# Designing a minibinder for a spotted fever group acyltransferase

The target is annotated as acyl-[acyl-carrier-protein]--UDP-N-acetylglucosamine O-acyltransferase from the spotted fever group, and the sequence may be just one domain of it.

Target: MSIVIKTLEKNTVVKEIDLYGSNLSNDDIKNLSKIVKLNQISHLNLNSTSLDSEKIKILIEALADNTSLEYLSLNSIALKIEDLRILIDAIKNHPNLSSLALGSSAVGNKGAAIISELFHSKLPLKSLDIGQMNITAEGIDVIANNISSAKLMSLNLGYNNLRNEGVIKLLHALMANQYIIKN

Starting minibinder: MIEEKIVNLGKKSIRILRFIDDDGKRRLIIEIKDIDSDDVDIVVYLAPDEEDEADSDEQLEEIEESVRKLN

Predicted starting complex, target first:
């Protein structure tokens, strides 16, 4: 895995990097950061990579300079609220990122509120996975109130604690969404 | 087994699907599209947690009734 990351530094062909379940060193993250900053990759999967806060900050710095990614998956990396805040601030103006997965981090309703800021951003988000994040029906209120500003085509909220109440609130907001209803 | 409700509201069709997937897990999916379109406008993936063991008929009917009231 580490050798593959180092050899991609001068990459002009590889568009997709899948590092699912990899144990990434500080050097691996620094090399990945260089590759991300080349603005050539379109897909990055870091699911189940146990990144500490130092590694996450290095990655986020690279993401802030990136303009090429269309797909970023960070499922099951145990993001904390403070890291989520920095991540969302870094990507909210990204010109191409259309698919984002942040699931299986227990950030709760506070995390849902931070993520919902993307609905008012320049991010061309079409697919959002926020499953298994301890979001409740109250957290859905924030998503529902802001989703009308987004053009989502796919939303995963599975394995949260929404109850029927939360599902109904979300469905009502989607039906009131001017992009969905008027289209 | 797949349980399905379809509610048409204006130019939109709302499809509510509940089923047990290949892994034995309960799934709830909501699709919204234009009635005349093959393309889905949005798909929402939902799955009950372990505490959402309410009668399956009650959940789907409650959601369907809520959608119909938007008309």
């Amino acid at each position: 895995m580490s050798i593959v990351i180092k050899t991609l530094e001068k990459n002009t062909v590889v568009k997709e990097i899948d590092l699912y379940g990899s144990n990434l060193s500080n050097d691996d993250i620094k090399n990945l950061s260089k590759i991300v900053k080349l603005n050539q990759i379109s897909h990055l999967n870091l699911n189940s990579t146990s990144l500490d806060s130092e590694k996450i900050k290095i990655l986020i710095e690279a993401l802030a300079d990136n303009t090429s990614l269309e797909y970023l998956s960070l499922n099951s990396i145990a993001l904390k609220i403070e890291d989520l805040r920095i991540l969302i601030d870094a990507i909210k103006n990204h010109p191409n990122l259309s698919s984002l997965a942040l699931g299986s981090s227990a950030v709760g309703n506070k995390g849902a509120a931070i993520i919902s800021e993307l609905f008012h951003s320049k991010l061309p988000l079409k697919s959002l996975d926020i499953g298994q994040m301890n979001i409740t029906a109250e957290g859905i209120d924030v998503i529902a109130n802001n989703i009308s500003s987004a053009k989502l085509m796919s939303l995963n909220l599975g394995y949260n604690n929404l109850r029927n109440e939360g599902v109904i609130k979300l469905l009502h907001a989607l039906m009131a969404n001017q992009y969905i209803i008027k289209n | 087994m797949i349980e399905e409700k379809i509610v048409n509201l204006g130019k939109k069709s709302i499809r509510i699907l509940r089923f047990i997937d290949d892994d034995g897990k309960r799934r709830l999916i909501i699709e919204i599209k234009d009635i005349d379109s093959d393309d889905v406008d949005i798909v929402v993936y939902l799955a009950p947690d372990e505490e959402d063991e309410a009668d399956s008929d009650e959940q789907l009917e409650e959601i369907e009734e809520s959608v119909r009231k938007l008309n």

The site comprises the target's Ser154–Asn156 strand, neighbouring loops, and a helical face from Asn164 to Met175. Below, residues numbered up to 71 are the binder's, and those above 150 are the target's. All structures and the effect of every substitution come from a prediction model, and nothing is measured.

## Round 1: Leu28 to Phe, Tyr45 to Val

Leu28 grazes Val167. Tyr45, in the binder's fourth strand, rests on Asn156 and makes backbone hydrogen bonds to Leu155, Leu157 and Gly158.

Computed binding drops sharply, leaving no reliable pose. Phenylalanine may crowd the interface, or valine may cover too little of the target's strand.

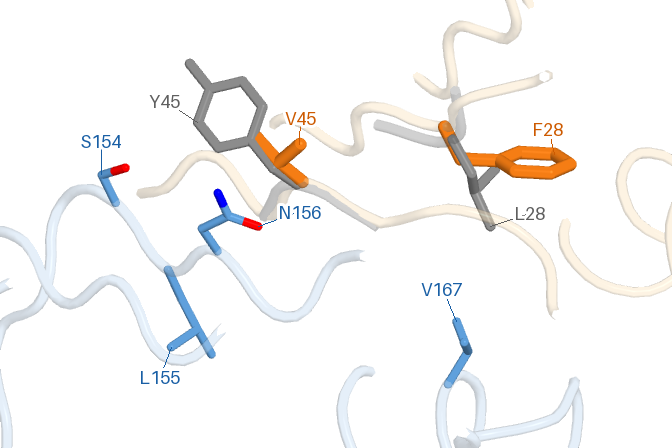
Tyr45 to Val and Leu28 to Phe near target Ser154–Asn156 and Val167, with old side chains gray, new ones orange and target residues blue. In every panel, a dashed line is a polar contact in that particular model; the text follows the consensus of the predictions, so the two can differ.

## Round 2: Ala47 to Glu, Ser66 to Ile

Loop residue Ala47 lies against Tyr159 and bonds to it backbone to backbone. Helical Ser66 touches Ile168 and hydrogen-bonds to His172.

Computed binding goes down. Glu47 contacts Gly158 and Tyr159, while Ile66 keeps Ile168 but cannot replace the hydroxyl's bond to His172. The Lys12–Ile180 and Arg27–Tyr159 hydrogen bonds also disappear, so the cost may be spread out.

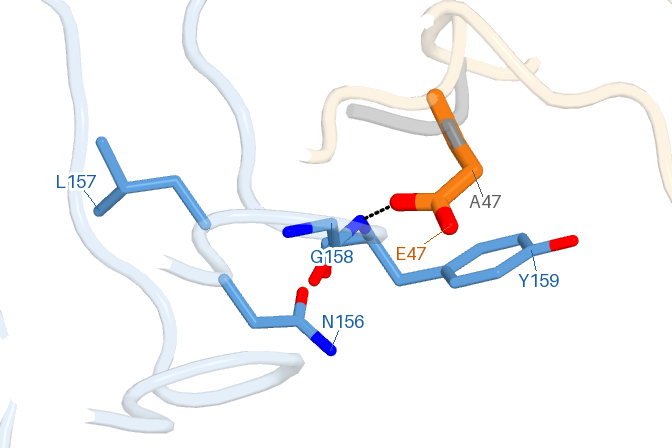
Ala47 to Glu beside target Asn156–Tyr159.

## Round 3: Val40 to Ile

Val40 sits in a loop without lasting target contact.

Computed binding holds about level. Isoleucine makes no steady contact either, which probably explains the indifference. The starting sequence remains the working design.

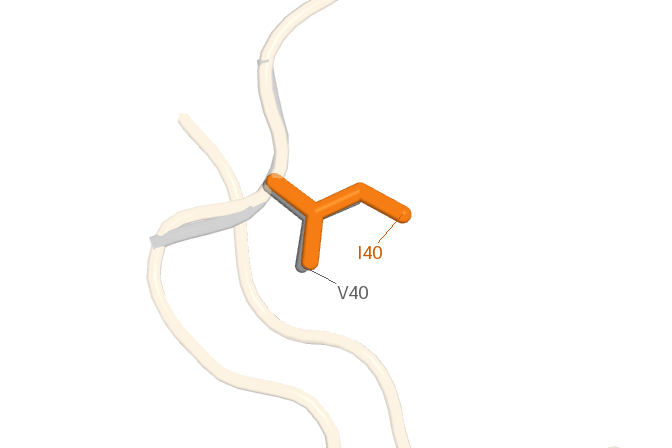
Val40 to Ile, with no target residue close enough to draw.

## Round 4: Leu46 to Glu, Asp49 to Met

Leu46, just past the fourth strand, packs against Val167. Asp49 brushes Asn160, Asn161 and Arg163.

The pair sends computed binding far down, and the model cannot place the binder with confidence. Burying a carboxylate against valine is a plausible cause, though Met49 may contribute.

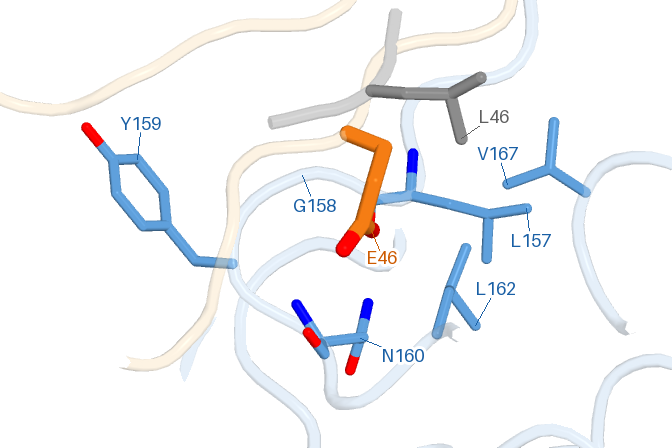
Leu46 to Glu near target Tyr159, Leu162 and Val167.

## Round 5: Leu9 to Val, Ala54 to Leu

Leu9, in the first strand, only skims Met175. Loop residue Ala54 has no steady partner.

Computed binding goes up, and both substitutions enter the working design. Val9 now packs on Met175, as does Lys12, while Leu54 lightly touches Asn164. A snugger fit around the methionine may be responsible, but neither change is tested alone.

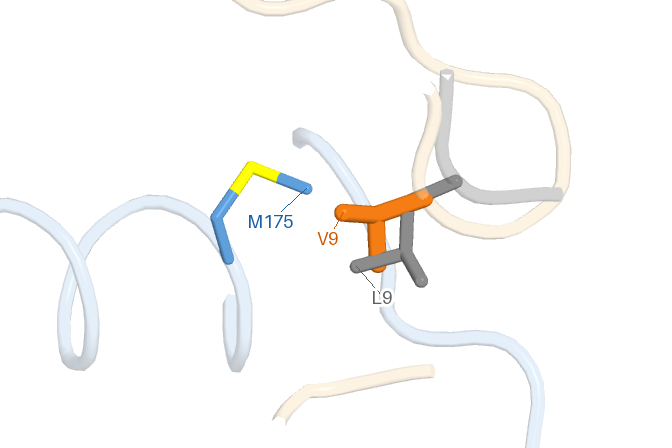
Leu9 to Val next to target Met175.

## Round 6: Leu46 to Ile, Leu70 to Ala

Leu46 contacts Val167, and Leu70, at the end of the helix, covers His172 and Met175.

There is a large fall in computed binding. Ile46 still reaches Val167, but Ala70 loses His172, and Lys12 and Ile32 come off Met175. A new Glu51–Arg163 salt bridge and a Val67–Met175 contact do not compensate. Alanine probably leaves a gap, and isoleucine's branching may also fit poorly.

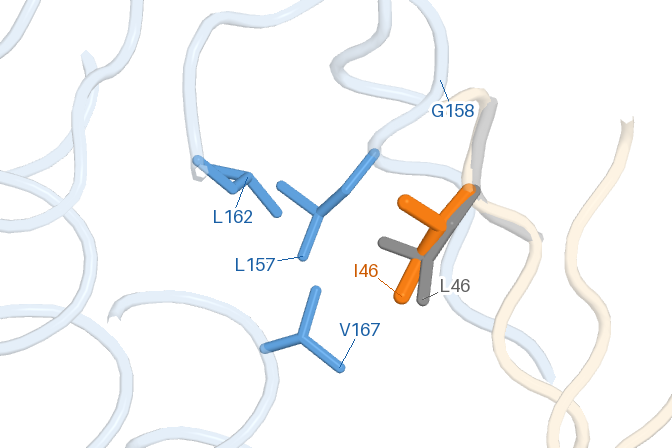
Leu46 to Ile near target Leu157, Leu162 and Val167.

## Round 7: Leu70 to Arg, Asn71 to Lys

Leu70 lies across His172 and Met175, while the terminal Asn71 has no regular contact.

Computed binding declines. Arg70 reaches both of leucine's partners and Lys71 stays free. Val67 gains Met175, but Lys12 and Ile32 again lose it, suggesting that the packing around this methionine is sensitive to position 70.

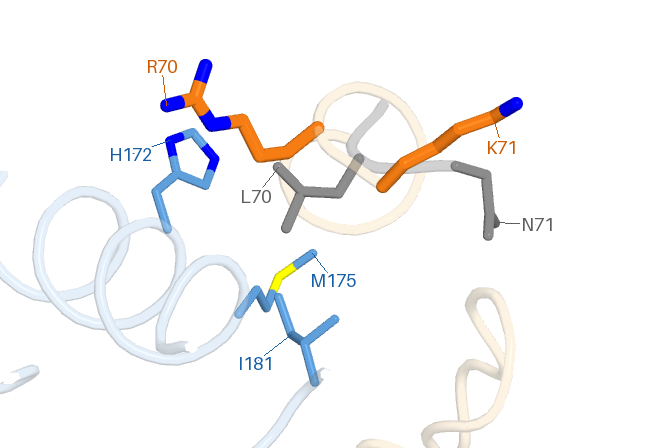
Leu70 to Arg and Asn71 to Lys near target His172, Met175 and Ile181.

## Round 8: Leu70 to Glu

This time Leu70, the partner of His172 and Met175, changes alone.

Down goes computed binding. Glu70 holds only His172, and Lys12 and Ile32 also let go of Met175. Leucine likely completes a nonpolar pocket around the methionine that a carboxylate cannot sustain.

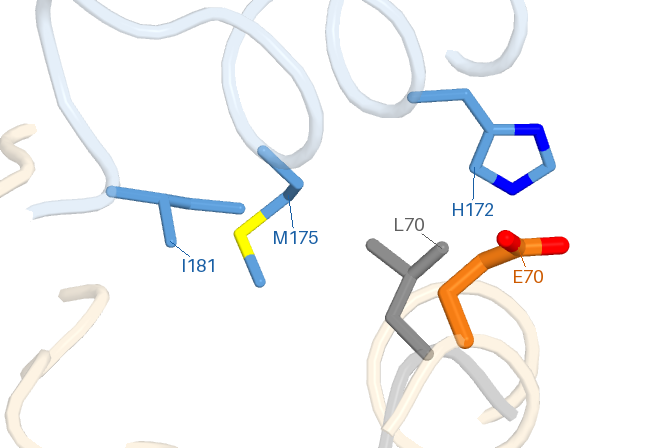
Leu70 to Glu near target His172, Met175 and Ile181.

## Round 9: Leu46 to Asn, Val67 to Glu

Leu46 sits on Val167, and helical Val67 only just reaches Leu171.

Computed binding falls steeply, with no trustworthy pose. Both substitutions aim polar groups at hydrocarbon side chains, where they would probably shed water without finding new hydrogen bonds.

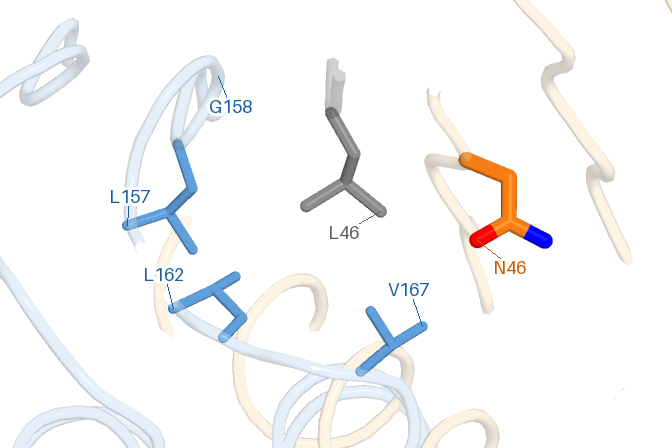
Leu46 to Asn, laid onto the earlier design's pose, near target Leu157, Leu162 and Val167.

## Round 10: Tyr45 to Thr, Leu70 to Ile

Tyr45 pairs with the target's backbone and leans on Asn156. Leu70 meets His172 and Met175.

The result is lower computed binding. Both new residues keep those contacts, but Arg27 loses its hydrogen bond and packing with Tyr159. Threonine's smaller surface or isoleucine's different shape could be the cause.

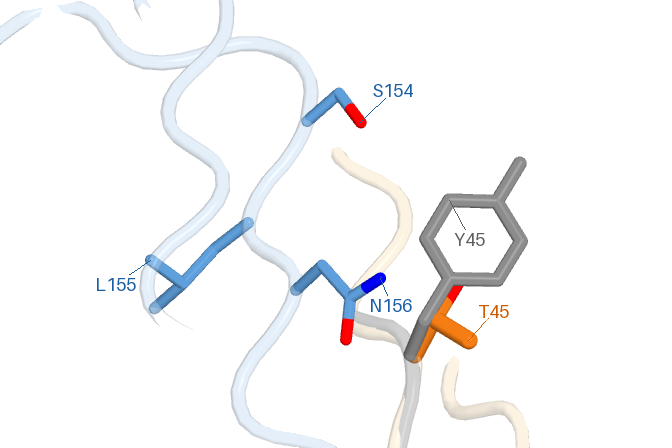
Tyr45 to Thr beside target Ser154–Asn156.

## Round 11: Ile42 to Leu, Val44 to Thr

Both lie in the fourth strand. Ile42 packs against Leu152 and Met153, and Val44 grazes Leu155, Leu170 and Leu174.

Computed binding goes down a long way, and no dependable complex emerges. Leucine is less suited to strands than isoleucine, and threonine brings a hydroxyl among leucines, so either might unsettle the pairing.

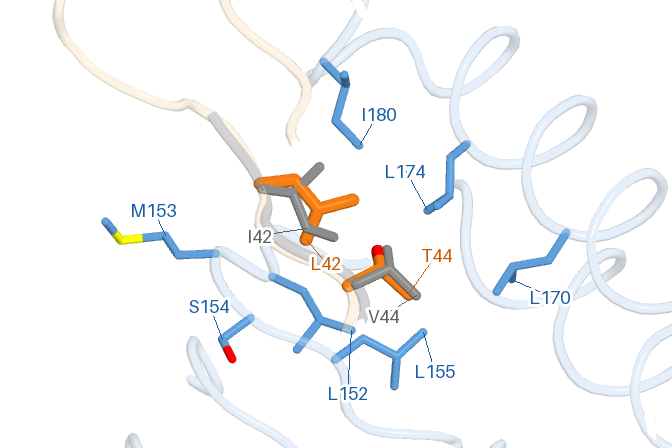
Ile42 to Leu and Val44 to Thr near target Leu152–Leu155, Leu170 and Leu174.

## Round 12: Asp34 to Ser, Val67 to Leu

Asp34, in the third strand, has no stable target contact. Val67 makes only glancing contact with Leu171.

Computed binding rises, so the working design takes both. Ser34 stays clear of the target, whereas Leu67 packs properly on Leu171. The longer nonpolar side chain is the likelier explanation, although an indirect effect of Ser34 remains possible.

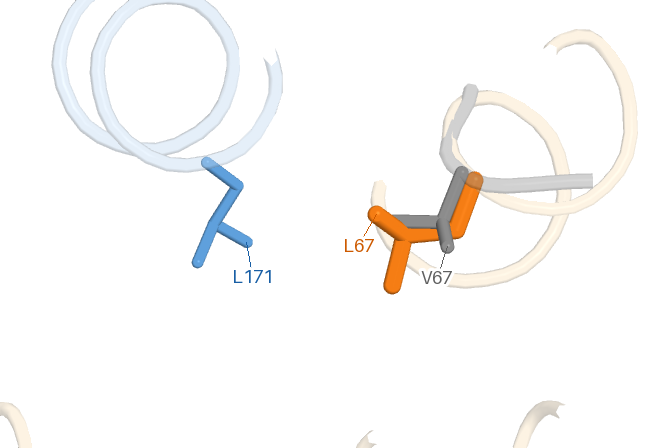
Val67 to Leu facing target Leu171.

## Round 13: Tyr45 to Leu

Tyr45, with its backbone bonds and its contact with Asn156, is the only residue changed.

This lowers computed binding. Leu45 has the same partners, so the contacts do not explain the loss. Since the valine and threonine variants also lost ground, the broad aromatic side chain may itself matter.

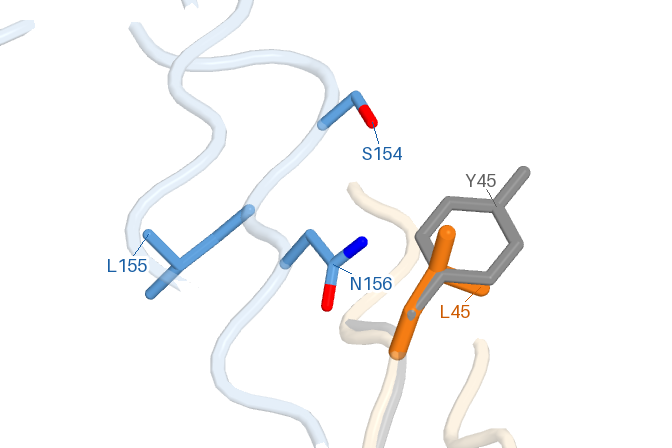
Tyr45 to Leu beside target Ser154–Asn156.

## Round 14: Lys12 to Phe, Glu62 to Ser

Lys12, in the second strand, lies against Met175. Helical Glu62 hydrogen-bonds to Asn164 and touches Ile168.

Computed binding ends up lower. Phe12 keeps Met175, and Ser62 keeps Asn164 but not Ile168, which Leu67 now touches. The Ser66–His172 bond and the Gln59–Asn164 and Leu70–Met175 packing vanish, hinting that the helix sits less well.

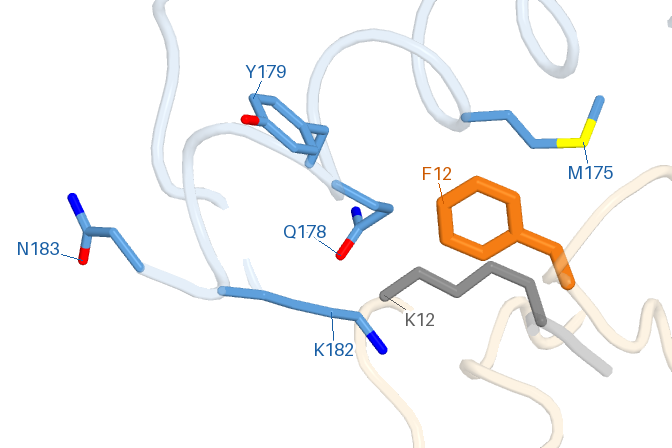
Lys12 to Phe near target Met175, Gln178 and Tyr179.

## Round 15: Glu53 to Asp

Loop residue Glu53 has marginal contact with Asn164.

Computed binding climbs, and Asp53 joins the working design. It has no steady target contact itself, but Leu54 now packs on Asn164 and Ala47 regains its backbone bond to Tyr159. The Arg27–Tyr159 and Glu62–Ile168 packing is lost. The shorter side chain may let the loop settle better.

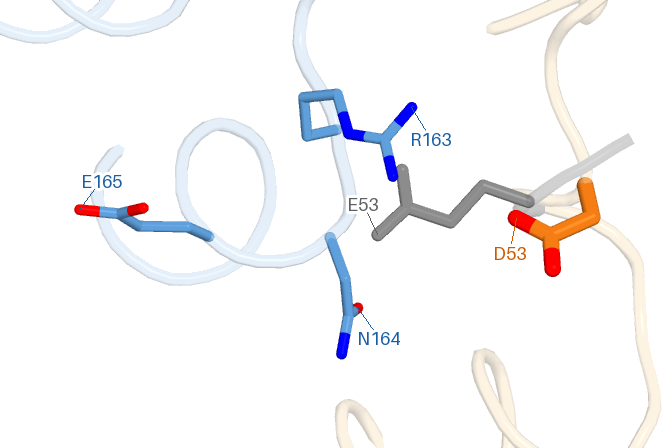
Glu53 to Asp near target Arg163–Glu165.

## Round 16: Val9 to Trp, Lys11 to Asp

Val9 rests on Met175, and loop residue Lys11 has no consistent partner.

Computed binding takes a large step down. Trp9 still touches Met175 and Asp11 brushes Ile181. Glu62 gains packing, but Lys12 and Ile32 lose Met175, and Ile42 loses Leu174. The bulky indole may displace its neighbours, though the charge reversal could also count.

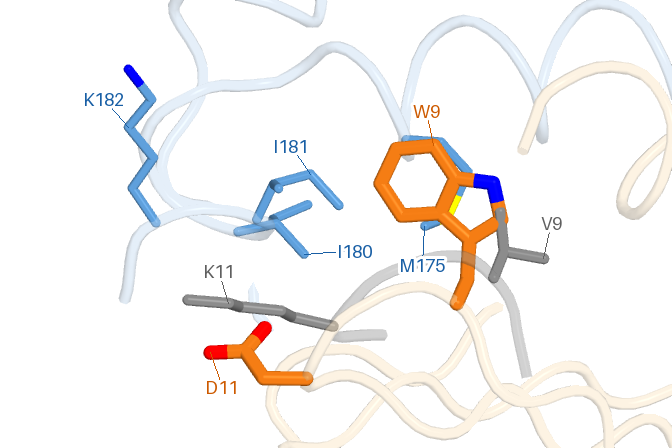
Val9 to Trp and Lys11 to Asp near target Met175 and Ile180–Lys182.

## Round 17: Ile42 to Gly, Leu46 to Met

Ile42 contacts Leu152, Met153 and Leu174, while Leu46 contacts Val167.

Computed binding plunges, and the pose becomes uncertain. Glycine removes a packing side chain and probably loosens the strand. Methionine's share is unknown.

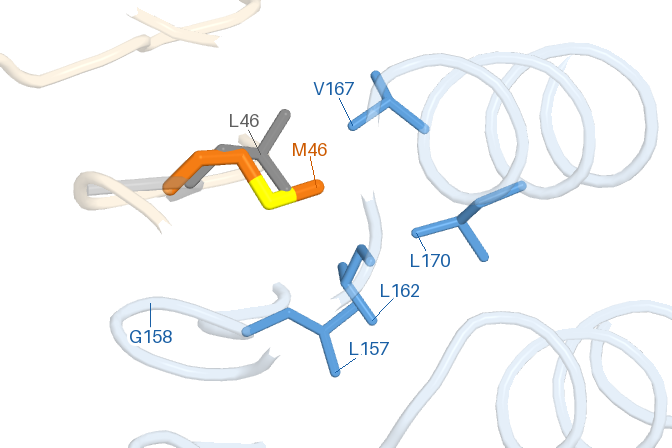
Leu46 to Met near target Leu162, Val167 and Leu170.

## The final design and what the target wants

The best design comes from round 15 and carries Val9, Ser34, Asp53, Leu54 and Leu67. Its computed binding is far above the start's, with a confidently predicted interface.

Final sequence: MIEEKIVNVGKKSIRILRFIDDDGKRRLIIEIKSIDSDDVDIVVYLAPDEEDDLDSDEQLEEIEESLRKLN

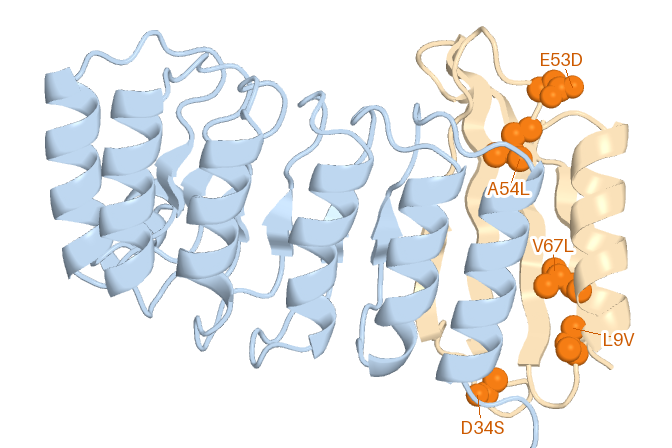
The final complex, with the target pale blue, the binder pale orange and side chains that differ from the start as orange spheres.

The predictions favor a binder strand that pairs with the target's backbone from Met153 to Tyr159, through Val43, Tyr45 and Ala47. Tyrosine is preferred at 45, with nonpolar Ile42 and Leu46 on either side. Every variant at 42 or 46 fares much worse, though always alongside a second substitution.

On the target's helical face, the predictions favor closely fitted aliphatic groups: Ile30 and Leu67 on Leu171, Leu54 and Ile63 on Val167, and Val9, Ile14, Ile32 and Leu70 around Met175, joined by Lys12. Polar partners complete the interface, with Gln59 and Glu62 bonding to Asn164 and Ser66 to His172. In the nearby loop, aspartate is preferred to glutamate at 53.

The changes to avoid are those predicted to put charge against Val167, Leu171 or Met175, to crowd or open the pocket around Met175, or to strip side chains from the pairing strand.